An asparagine in a loop of the target, a MADF domain-containing protein from ants (Formicidae), offers a polar side chain amid the largely nonpolar faces of neighbouring helices. A 73-residue minibinder meets this site with two helices of its own.

Target sequence: MFYKEDEDGNLLDDISESKELDKEIISIVRANRFLYNKNEKLYSNTQMKRLAWTTIGENLSKKKTGVEVEHRFAQLRQRFVKERKKVIQSQGRSGAGASHQIYTPQWDLYNDLMFLADTIKHRK

Starting binder: QEEEEDELEEIFDILAGIYLVLMALMAKLRFELRENGNEEAEEILKFLEEIQEEFAEAIEEAIEKIEEEEEEQ

Predicted complex (target, then binder):
């Protein structure tokens, strides 16, 4: 018997759609360096970035406003920074015992966000 | 004076519009190529990226000229 969608089934579908939308957002931002790289001249142009976020939102498989897209990407970047810090800190421990382990992120989107790695300063 | 500023802003609007249309087109192509990539499609996408970067540079130049004229007034 096919499983019918219930009221809580929308929650599970939202989680899966959110991951796919996140991948769409990440892919577009990755291709447009001025949205994330402070060395780009357009990075500080507020009007151009606002238009770009709006355009991204209009072209997602589930439409979003530019504000929603920009906010979501900021959340993704913040989480990536935290995960990246754990990785780098685990790599800097040389001379540890025989079972020294490198932290491996369990977040599905971590590798998709690796293009941000050079743009992020870490305290260690 | 005012005519030059209006002309530069019209140029900015055109360039930004073209840039954003390219962004949307390339986003759709990248999603299709993600699953069914082929060599010709990848070369087309790379060419579009080069064109988009040329428009980004032109937009930056237009912004600089607009800012210079505002400072002179």
């Amino acid at each position: 018997m096919f499983y019918k969608e219930d009221e809580d089934g929308n929650l599970l579908d939202d989680i899966s759609e959110s991951k796919e939308l996140d991948k769409e957002i990440i892919s577009i931002v990755r291709a447009n360096r001025f949205l994330y790289n402070k060395n780009e001249k357009l990075y500080s142009n507020t009007q151009m970035k606002r238009l770009a976020w709006t355009t991204i939102g209009e072209n997602l498989s589930k439409k979003k406003t530019g504000v929603e897209v920009e906010h979501r990407f900021a959340q993704l970047r913040q989480r990536f920074v935290k995960e990246r810090k754990k990785v780098i800190q685990s790599q800097g421990r040389s001379g540890a015992g025989a079972s020294h382990q490198i932290y491996t992120p369990q977040w599905d989107l971590y590798n998709d966000l690796m293009f941000l790695a050079d743009t992020i300063k870490h305290r260690k | 004076q005012e005519e030059e500023e209006d002309e530069l802003e019209e140029i900015f609007d055109i360039l930004a519009g073209i840039y954003l249309v390219l962004m949307a087109l390339m986003a759709k192509l990248r999603f299709e190529l993600r699953e069914n990539g082929n060599e010709e499609a990848e070369e087309i996408l790379k060419f579009l990226e080069e064109i988009q970067e040329e428009f980004a540079e032109a937009i930056e130049e237009a912004i600089e000229k607009i800012e210079e004229e505002e400072e002179e007034q």

Every structure and outcome here is computed, so each verdict reflects a prediction about the interface and not an assay. All substitutions are in the binder, and each variant is built on and compared with the current lead, at first the starting design.

## Variant 1

Does p.Tyr19Leu bind the target more or less avidly than the current lead?

Prediction: Less avidly. Tyr19, on the binder's first helix, hydrogen-bonds to target Asn32 and rests against Phe34 and Met48. With leucine, the binder cannot be placed reliably. Leucine has neither the hydroxyl nor the broad ring, and either loss may matter. Tyrosine stays.

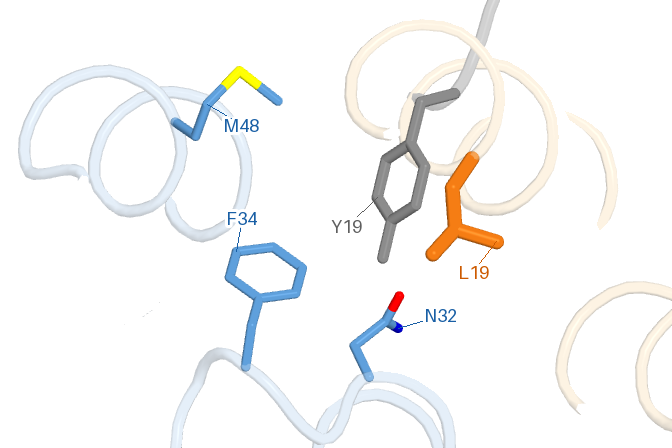
Position 19 in p.Tyr19Leu beside target Asn32, Phe34 and Met48, with the old side chain gray, the new one orange and target residues blue. Dashes in these pictures mark polar contacts in a single prediction; only those that persist from model to model count as bonds in the text.

## Variant 2

With p.Tyr19Phe/p.Met23Lys, would the binder hold on more firmly?

Prediction: No, less firmly. Phenylalanine keeps the ring but cannot make the hydrogen bond to target Asn32. Lysine brings charge to where binder Met23, one turn along, touches target Asn32, Ala52 and Thr55. No dependable pose emerges, and either substitution could be responsible. Both are dropped.

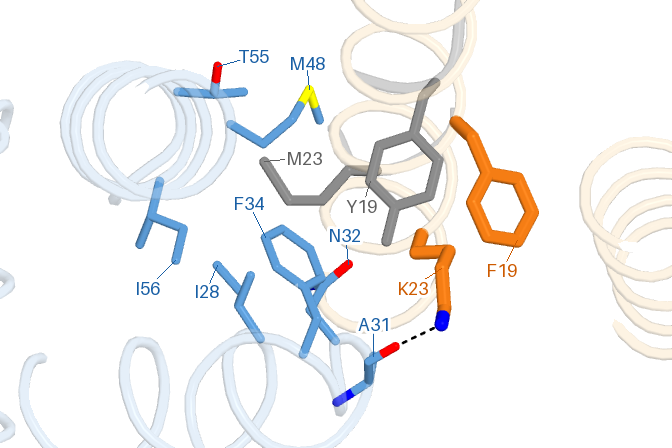
The p.Tyr19Phe/p.Met23Lys substitutions near target Asn32, Phe34, Met48 and Thr55.

## Variant 3

Does p.Phe31Glu/p.Ala56Ile improve complementarity with the target?

Prediction: No, binding is about unchanged. Binder Phe31 has no consistent partner, and glutamate there sits near the like charge of target Glu24. On the second helix, Ala56 only grazes target Leu42, whereas isoleucine reaches Phe34. Binder Ala24 and Ile59 also gain contacts, with target Asn59 and Leu42 respectively. Repulsion and added packing may cancel, and neither substitution is kept.

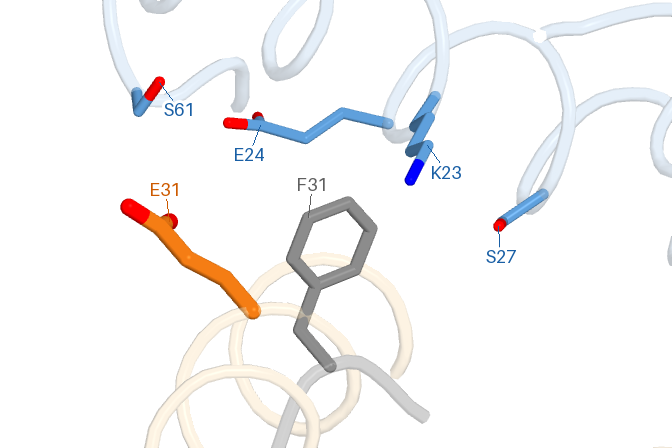
The p.Phe31Glu substitution near target Lys23, Glu24, Ser27 and Ser61.

## Variant 4

Does p.Tyr19Lys/p.Gln52His/p.Glu60Asp leave binding intact?

Prediction: No, it impairs binding. Binder Tyr19 and Gln52 hydrogen-bond to target Asn32 from separate helices, and both are replaced at once. Aspartate also preserves the negative charge of binder Glu60, which lies near target Glu40. The pose becomes uncertain, so the disturbance around Asn32 is only a plausible cause. The current lead stands.

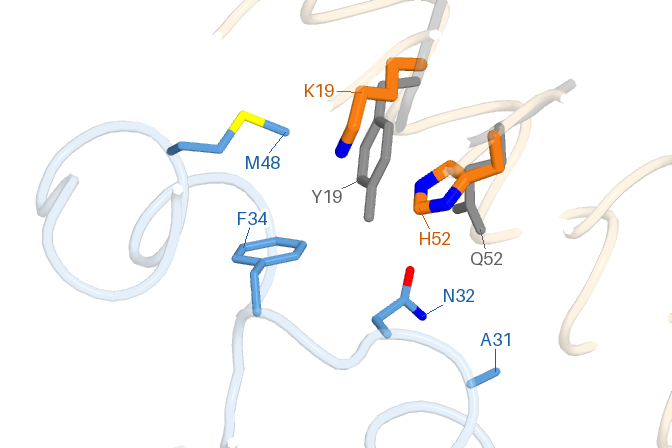
The p.Tyr19Lys/p.Gln52His substitutions, laid onto the earlier pose, by target Ala31, Asn32, Phe34 and Met48.

## Variant 5

How does p.Met23Tyr look for binding?

Prediction: Poor; binding deteriorates. Flexible Met23 fits against target Asn32, Ala52 and Thr55, but tyrosine yields no trustworthy arrangement. A rigid ring with a polar tip is probably too much for this space, and the substitution is discarded.

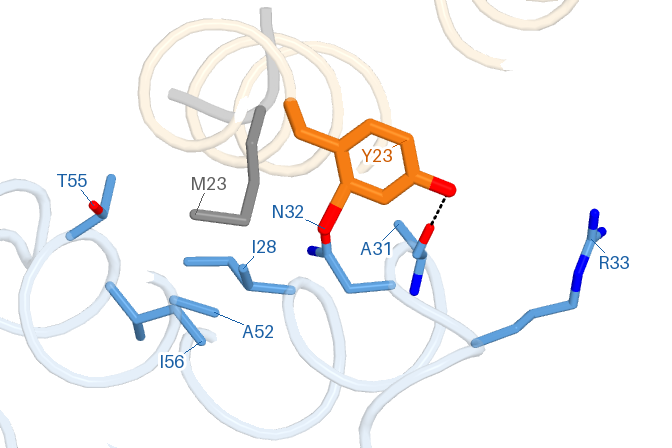
The p.Met23Tyr substitution among target Ile28, Asn32, Ala52, Thr55 and Ile56.

## Variant 6

Is p.Ala16Met/p.Glu60Ala a more or less avid binder than the current lead?

Prediction: More avid. Ala16, on the first helix, scarcely reaches target Met48, while methionine lies against both Met48 and Leu51. Alanine at binder position 60 retains contact with target Lys41, gives up Leu42 and removes the charge near Glu40. Binder Ile59 picks up target Leu42, and binder Leu20 loses target Met48. Fuller nonpolar packing, relief of repulsion or both could explain the gain. This becomes the current lead.

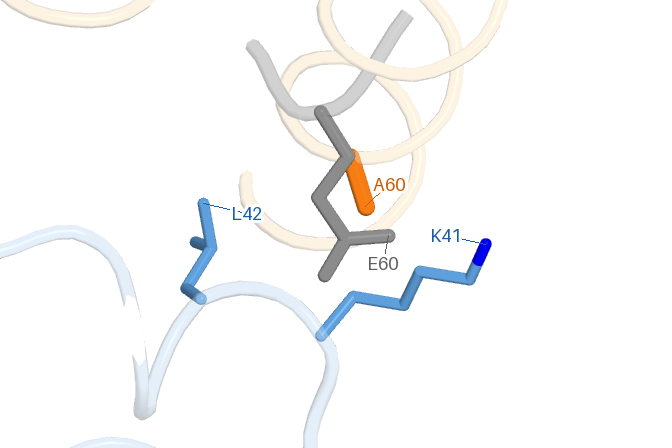
The p.Glu60Ala substitution beside target Lys41 and Leu42.

## Variant 7

Would p.Phe12Thr/p.Met23Tyr/p.Lys28Ser give a firmer hold on the target?

Prediction: No, a much weaker one. In the current lead, Phe12 and Lys28 only brush target Asn45 and Asn59, respectively. Tyrosine at binder position 23, already unfavourable alone, is the likeliest problem, though the complex is too uncertain to exclude the others. None is retained.

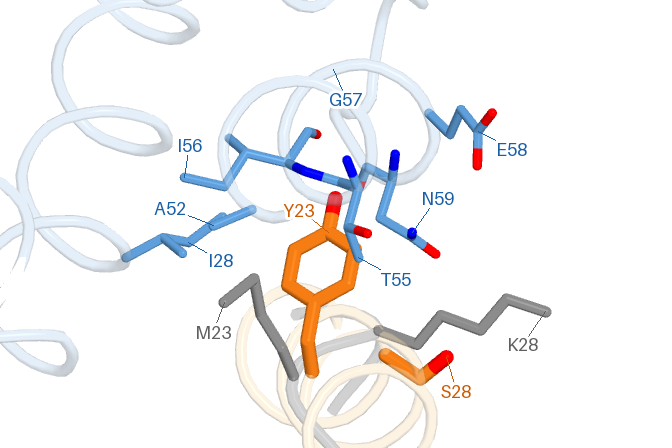
The p.Met23Tyr/p.Lys28Ser substitutions, overlaid on the earlier pose, near target Ile28, Ala52, Thr55 and Asn59.

## Variant 8

Does p.Met23Lys/p.Lys28Ile/p.Glu53Tyr make a better match with the target?

Prediction: No, binding worsens, and no clear pose is found. Binder Lys28 and Glu53 have only marginal contacts, with target Asn59 and Arg33 respectively, whereas Met23 is well engaged. Burying lysine's charge against target Ala52 and Thr55 may be costly, but it is not tested alone. The current lead remains.

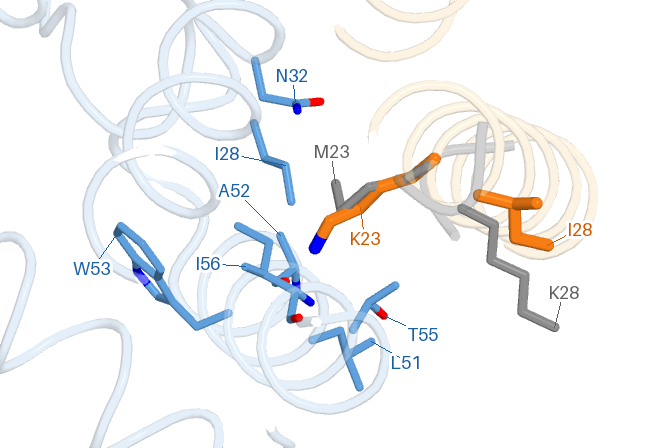
The p.Met23Lys/p.Lys28Ile substitutions, placed on the earlier pose, near target Ile28, Asn32, Ala52 and Thr55.

## Variant 9

Does binding survive p.Gln52Asn intact?

Prediction: No, it is severely impaired. Binder Gln52 hydrogen-bonds to target Asn32. Asparagine carries the same amide on a chain one carbon shorter, yet the binder no longer settles into a reliable position. This suggests that reach matters as well as chemistry. Glutamine stays.

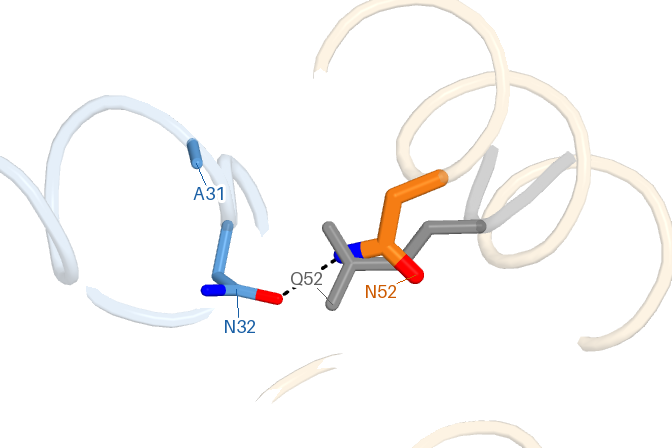
The p.Gln52Asn substitution opposite target Ala31 and Asn32.

## Variant 10

What is the outlook for p.Tyr19Met/p.Arg34Lys/p.Glu53Ser?

Prediction: Very poor; binding deteriorates sharply. Binder Arg34 has no regular partner and Glu53 just skims target Arg33. Methionine, however, cannot reproduce Tyr19's ring and hydrogen bond to target Asn32. That explanation fits the other replacements of Tyr19, although the pose is unresolved and the substitutions cannot be separated. All are dropped.

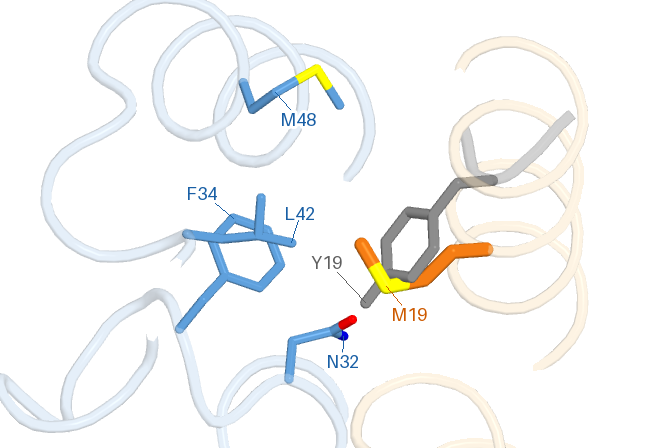
The p.Tyr19Met substitution near target Asn32, Phe34, Leu42 and Met48.

## Variant 11

Does p.Ala24Lys/p.Ile59Met/p.Ala60Trp bind more or less avidly than the current lead?

Prediction: Less avidly. Binder Ala24 lies just within reach of target Thr55 and Asn59, while binder Ile59 and Ala60 touch target Leu42 and Lys41, respectively. Two alanines become much larger residues, so crowding is possible, but no firm pose is available to show it. Nothing carries forward.

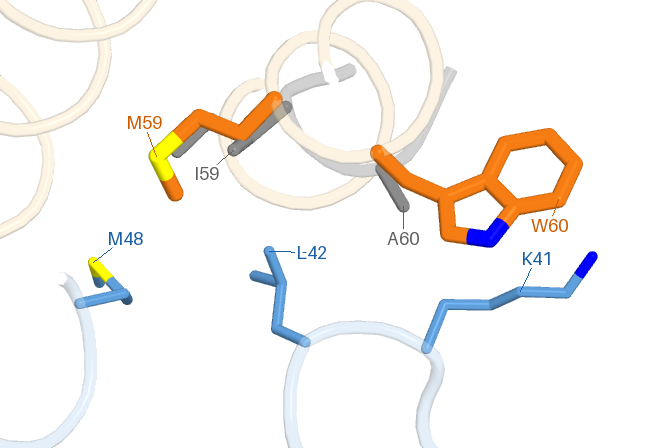
The p.Ile59Met/p.Ala60Trp substitutions by target Lys41, Leu42 and Met48.

## Variant 12

With p.Met23Leu, would the binder grip the target more firmly?

Prediction: Yes, far more firmly. Leucine keeps methionine's contacts with target Ala52 and Thr55 and exchanges polar Asn32 for nonpolar Ile56. A compact, branched hydrocarbon seems to suit this hollow, which would also explain why tyrosine and lysine fare badly. The gain belongs to this substitution alone, and the variant becomes the current lead.

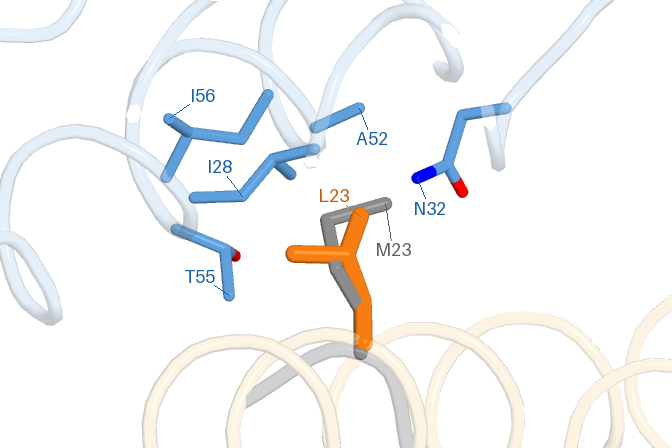
The p.Met23Leu substitution among target Ile28, Asn32, Ala52, Thr55 and Ile56.

## Variant 13

Does p.Ala27Val improve the fit at the interface?

Prediction: No, binding is much the same. Ala27, on the first helix, touches target Ile28, and valine adds target Ile56, Asn59 and Leu60. The extra contacts bring no clear benefit, for reasons they do not reveal. Alanine is kept.

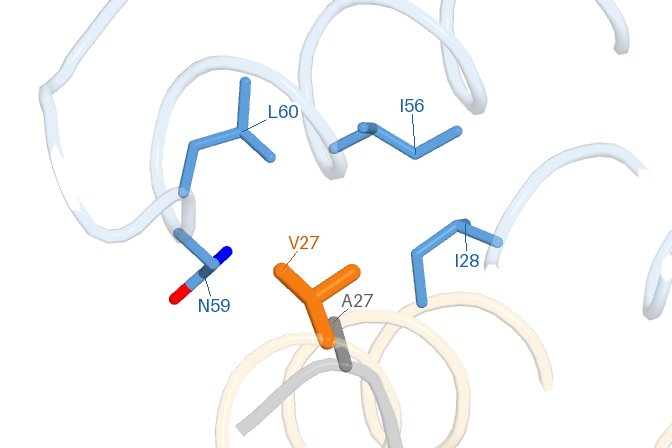
The p.Ala27Val substitution beside target Ile28, Ile56, Asn59 and Leu60.

## Variant 14

Does p.Ala24Asp/p.Arg30Tyr/p.Glu53Leu preserve binding?

Prediction: No, it greatly impairs it. In the current lead, Arg30 leans on target Ser27 and Glu53 forms a salt bridge with target Arg33. Both residues are replaced, and aspartate adds charge near target Thr55 and Asn59. With the binder's placement in doubt, no single cause stands out. The variant is set aside.

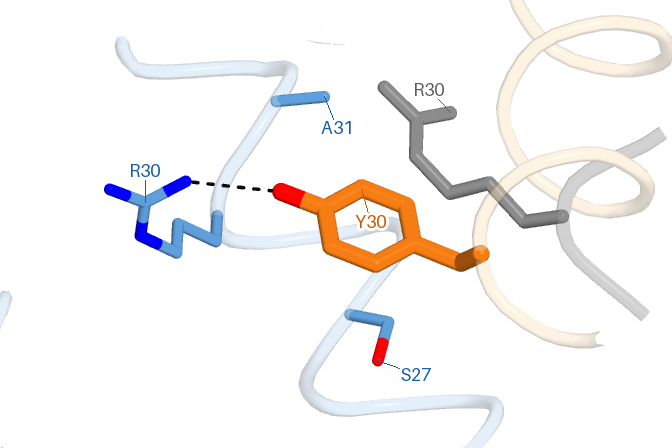
The p.Arg30Tyr substitution near target Ser27, Arg30 and Ala31.

## Variant 15

How does p.Arg30Lys/p.Phe31Trp look for binding?

Prediction: Very poor, with a steep decline and no convincing pose. Binder Arg30 contacts target Ser27, and Phe31 now lies against target Glu24 and Ser61. Lysine keeps the charge but lacks arginine's flat, hydrogen-bonding head, while tryptophan needs more room than phenylalanine. Either could be the trouble, and neither is adopted.

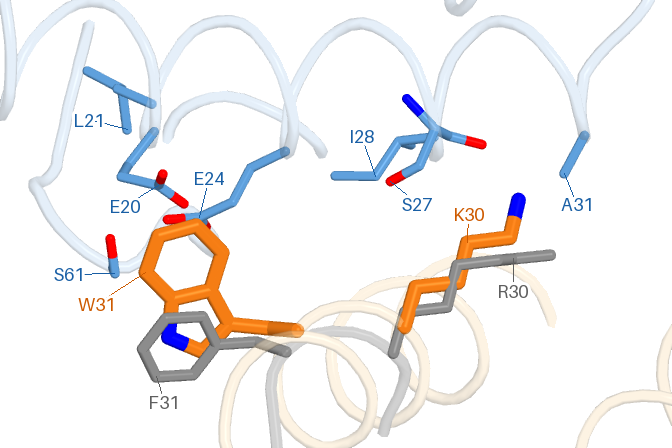
The p.Arg30Lys/p.Phe31Trp substitutions, superimposed on the earlier pose, near target Glu24, Ser27, Ile28 and Ser61.

## Variant 16

Is p.Glu53Ala/p.Glu64Gln more or less avid than the current lead?

Prediction: About equally avid. Two salt bridges from the second helix disappear: Ala53 no longer reaches target Arg33, and Gln64 only brushes target Lys41. These pairs apparently contribute little, perhaps because water competes for exposed charges. The current lead keeps both glutamates.

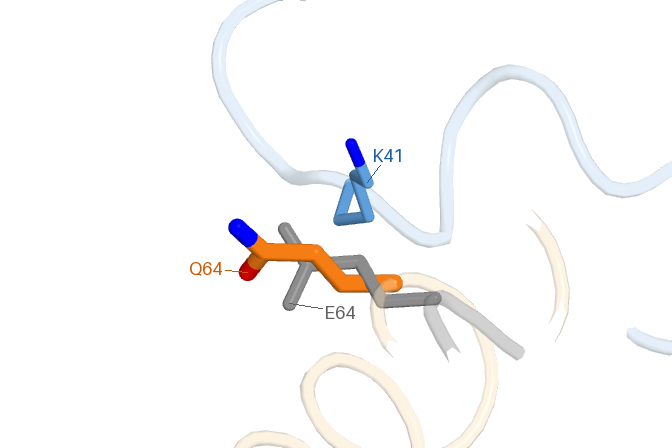
The p.Glu64Gln substitution next to target Lys41.

## Variant 17

Would the binder hold more tightly with p.Ala24Val/p.Ala60Thr?

Prediction: No, far less tightly. Binder Ala24 sits at the fringe of target Thr55 and Asn59, and Ala60 now touches target Lys41 and Leu42. Both replacements branch close to the backbone, which can crowd neighbours and suits a helix less well than alanine does. This is conjecture, as the pose is unreliable. Both alanines stay.

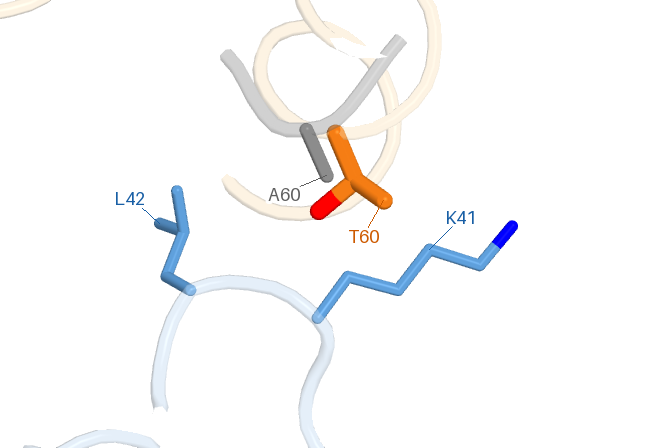
The p.Ala60Thr substitution beside target Lys41 and Leu42.

## Variant 18

Does p.Met16Ile/p.Phe31Met improve complementarity?

Prediction: No, binding worsens. Binder Met16 spans target Gln47, Met48 and Leu51, but the shorter isoleucine reaches only Met48. Methionine at binder position 31 retains phenylalanine's contacts with target Glu24 and Ser61. Lost reach at position 16 is thus the likelier explanation, though it is not isolated. The pair is rejected.

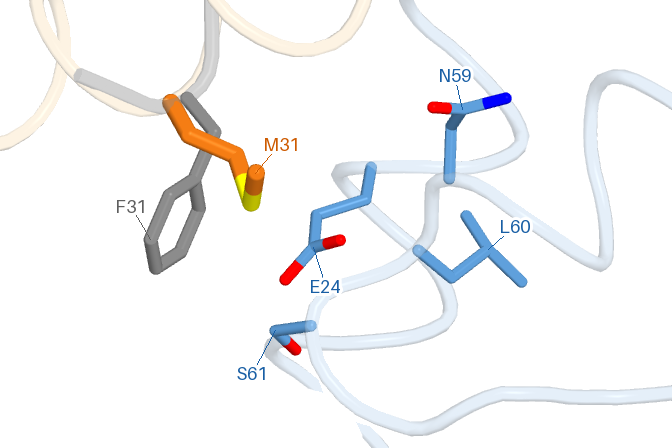
The p.Phe31Met substitution near target Glu24, Asn59, Leu60 and Ser61.

## Variant 19

Does p.Phe31Arg/p.Ala56Val/p.Ile63Val leave binding intact?

Prediction: Yes, and it improves it. Where phenylalanine simply rests on target Glu24 and Ser61, arginine forms a salt bridge with Glu24, hydrogen-bonds to the backbone of target Asn59 and still touches Ser61. Binder Val56 reaches target Phe34, which alanine does not, and binder Ile59 gains target Met48. Val63, like isoleucine, only skims target Leu42 and Asn45. Charge pairing and added packing may both help, but their shares are unknown. All three carry forward.

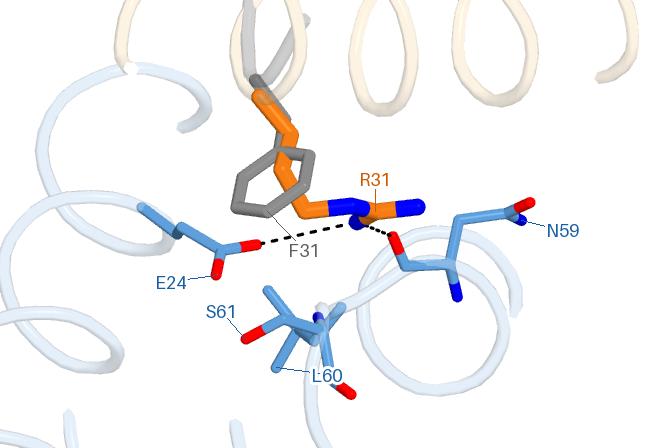
The p.Phe31Arg substitution beside target Glu24, Asn59, Leu60 and Ser61.

## What the target wants

The best design overall is p.Ala16Met/p.Met23Leu/p.Phe31Arg/p.Ala56Val/p.Glu60Ala/p.Ile63Val. Its interface is modelled with confidence, and its predicted binding is far better than that of the starting design.

Final binder: QEEEEDELEEIFDILMGIYLVLLALMAKLRRELRENGNEEAEEILKFLEEIQEEFVEAIAEAVEKIEEEEEEQ

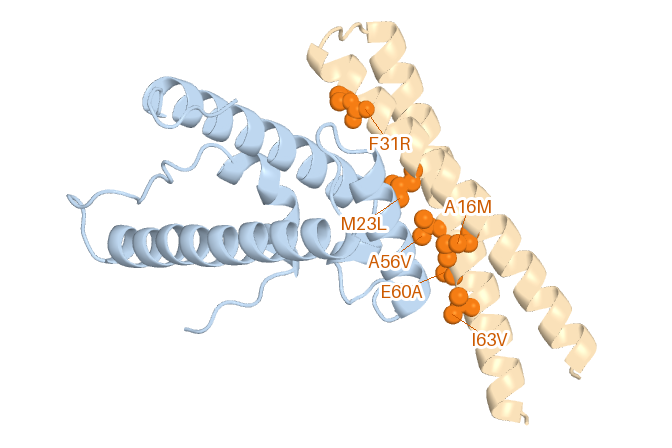
The final complex, with the target pale blue, the binder pale orange and side chains that differ from the start as orange spheres.

The predictions favor two partners for target Asn32: binder Tyr19, whose ring also covers target Phe34 and Met48, and binder Gln52, which in the final model also bonds to the backbone of target Ala31. Beside them they favor nonpolar side chains of the right shape, most clearly Leu23 against target Ala52, Thr55 and Ile56.

Other preferences come from combined substitutions and are less certain. They include a long nonpolar residue at binder position 16 for target Met48 and Leu51, valine at 56 for target Phe34, alanine at 60 beside target Lys41 and Leu42, and arginine at 31 facing target Glu24.

The predictions argue against replacing binder Tyr19, shortening Gln52, or putting tyrosine or lysine at position 23. Variants that enlarge Ala24 or Ala60, or replace Arg30, also fare worse, though always alongside other changes. Extra contacts at binder position 27 and the salt bridges from Glu53 and Glu64 make little predicted difference.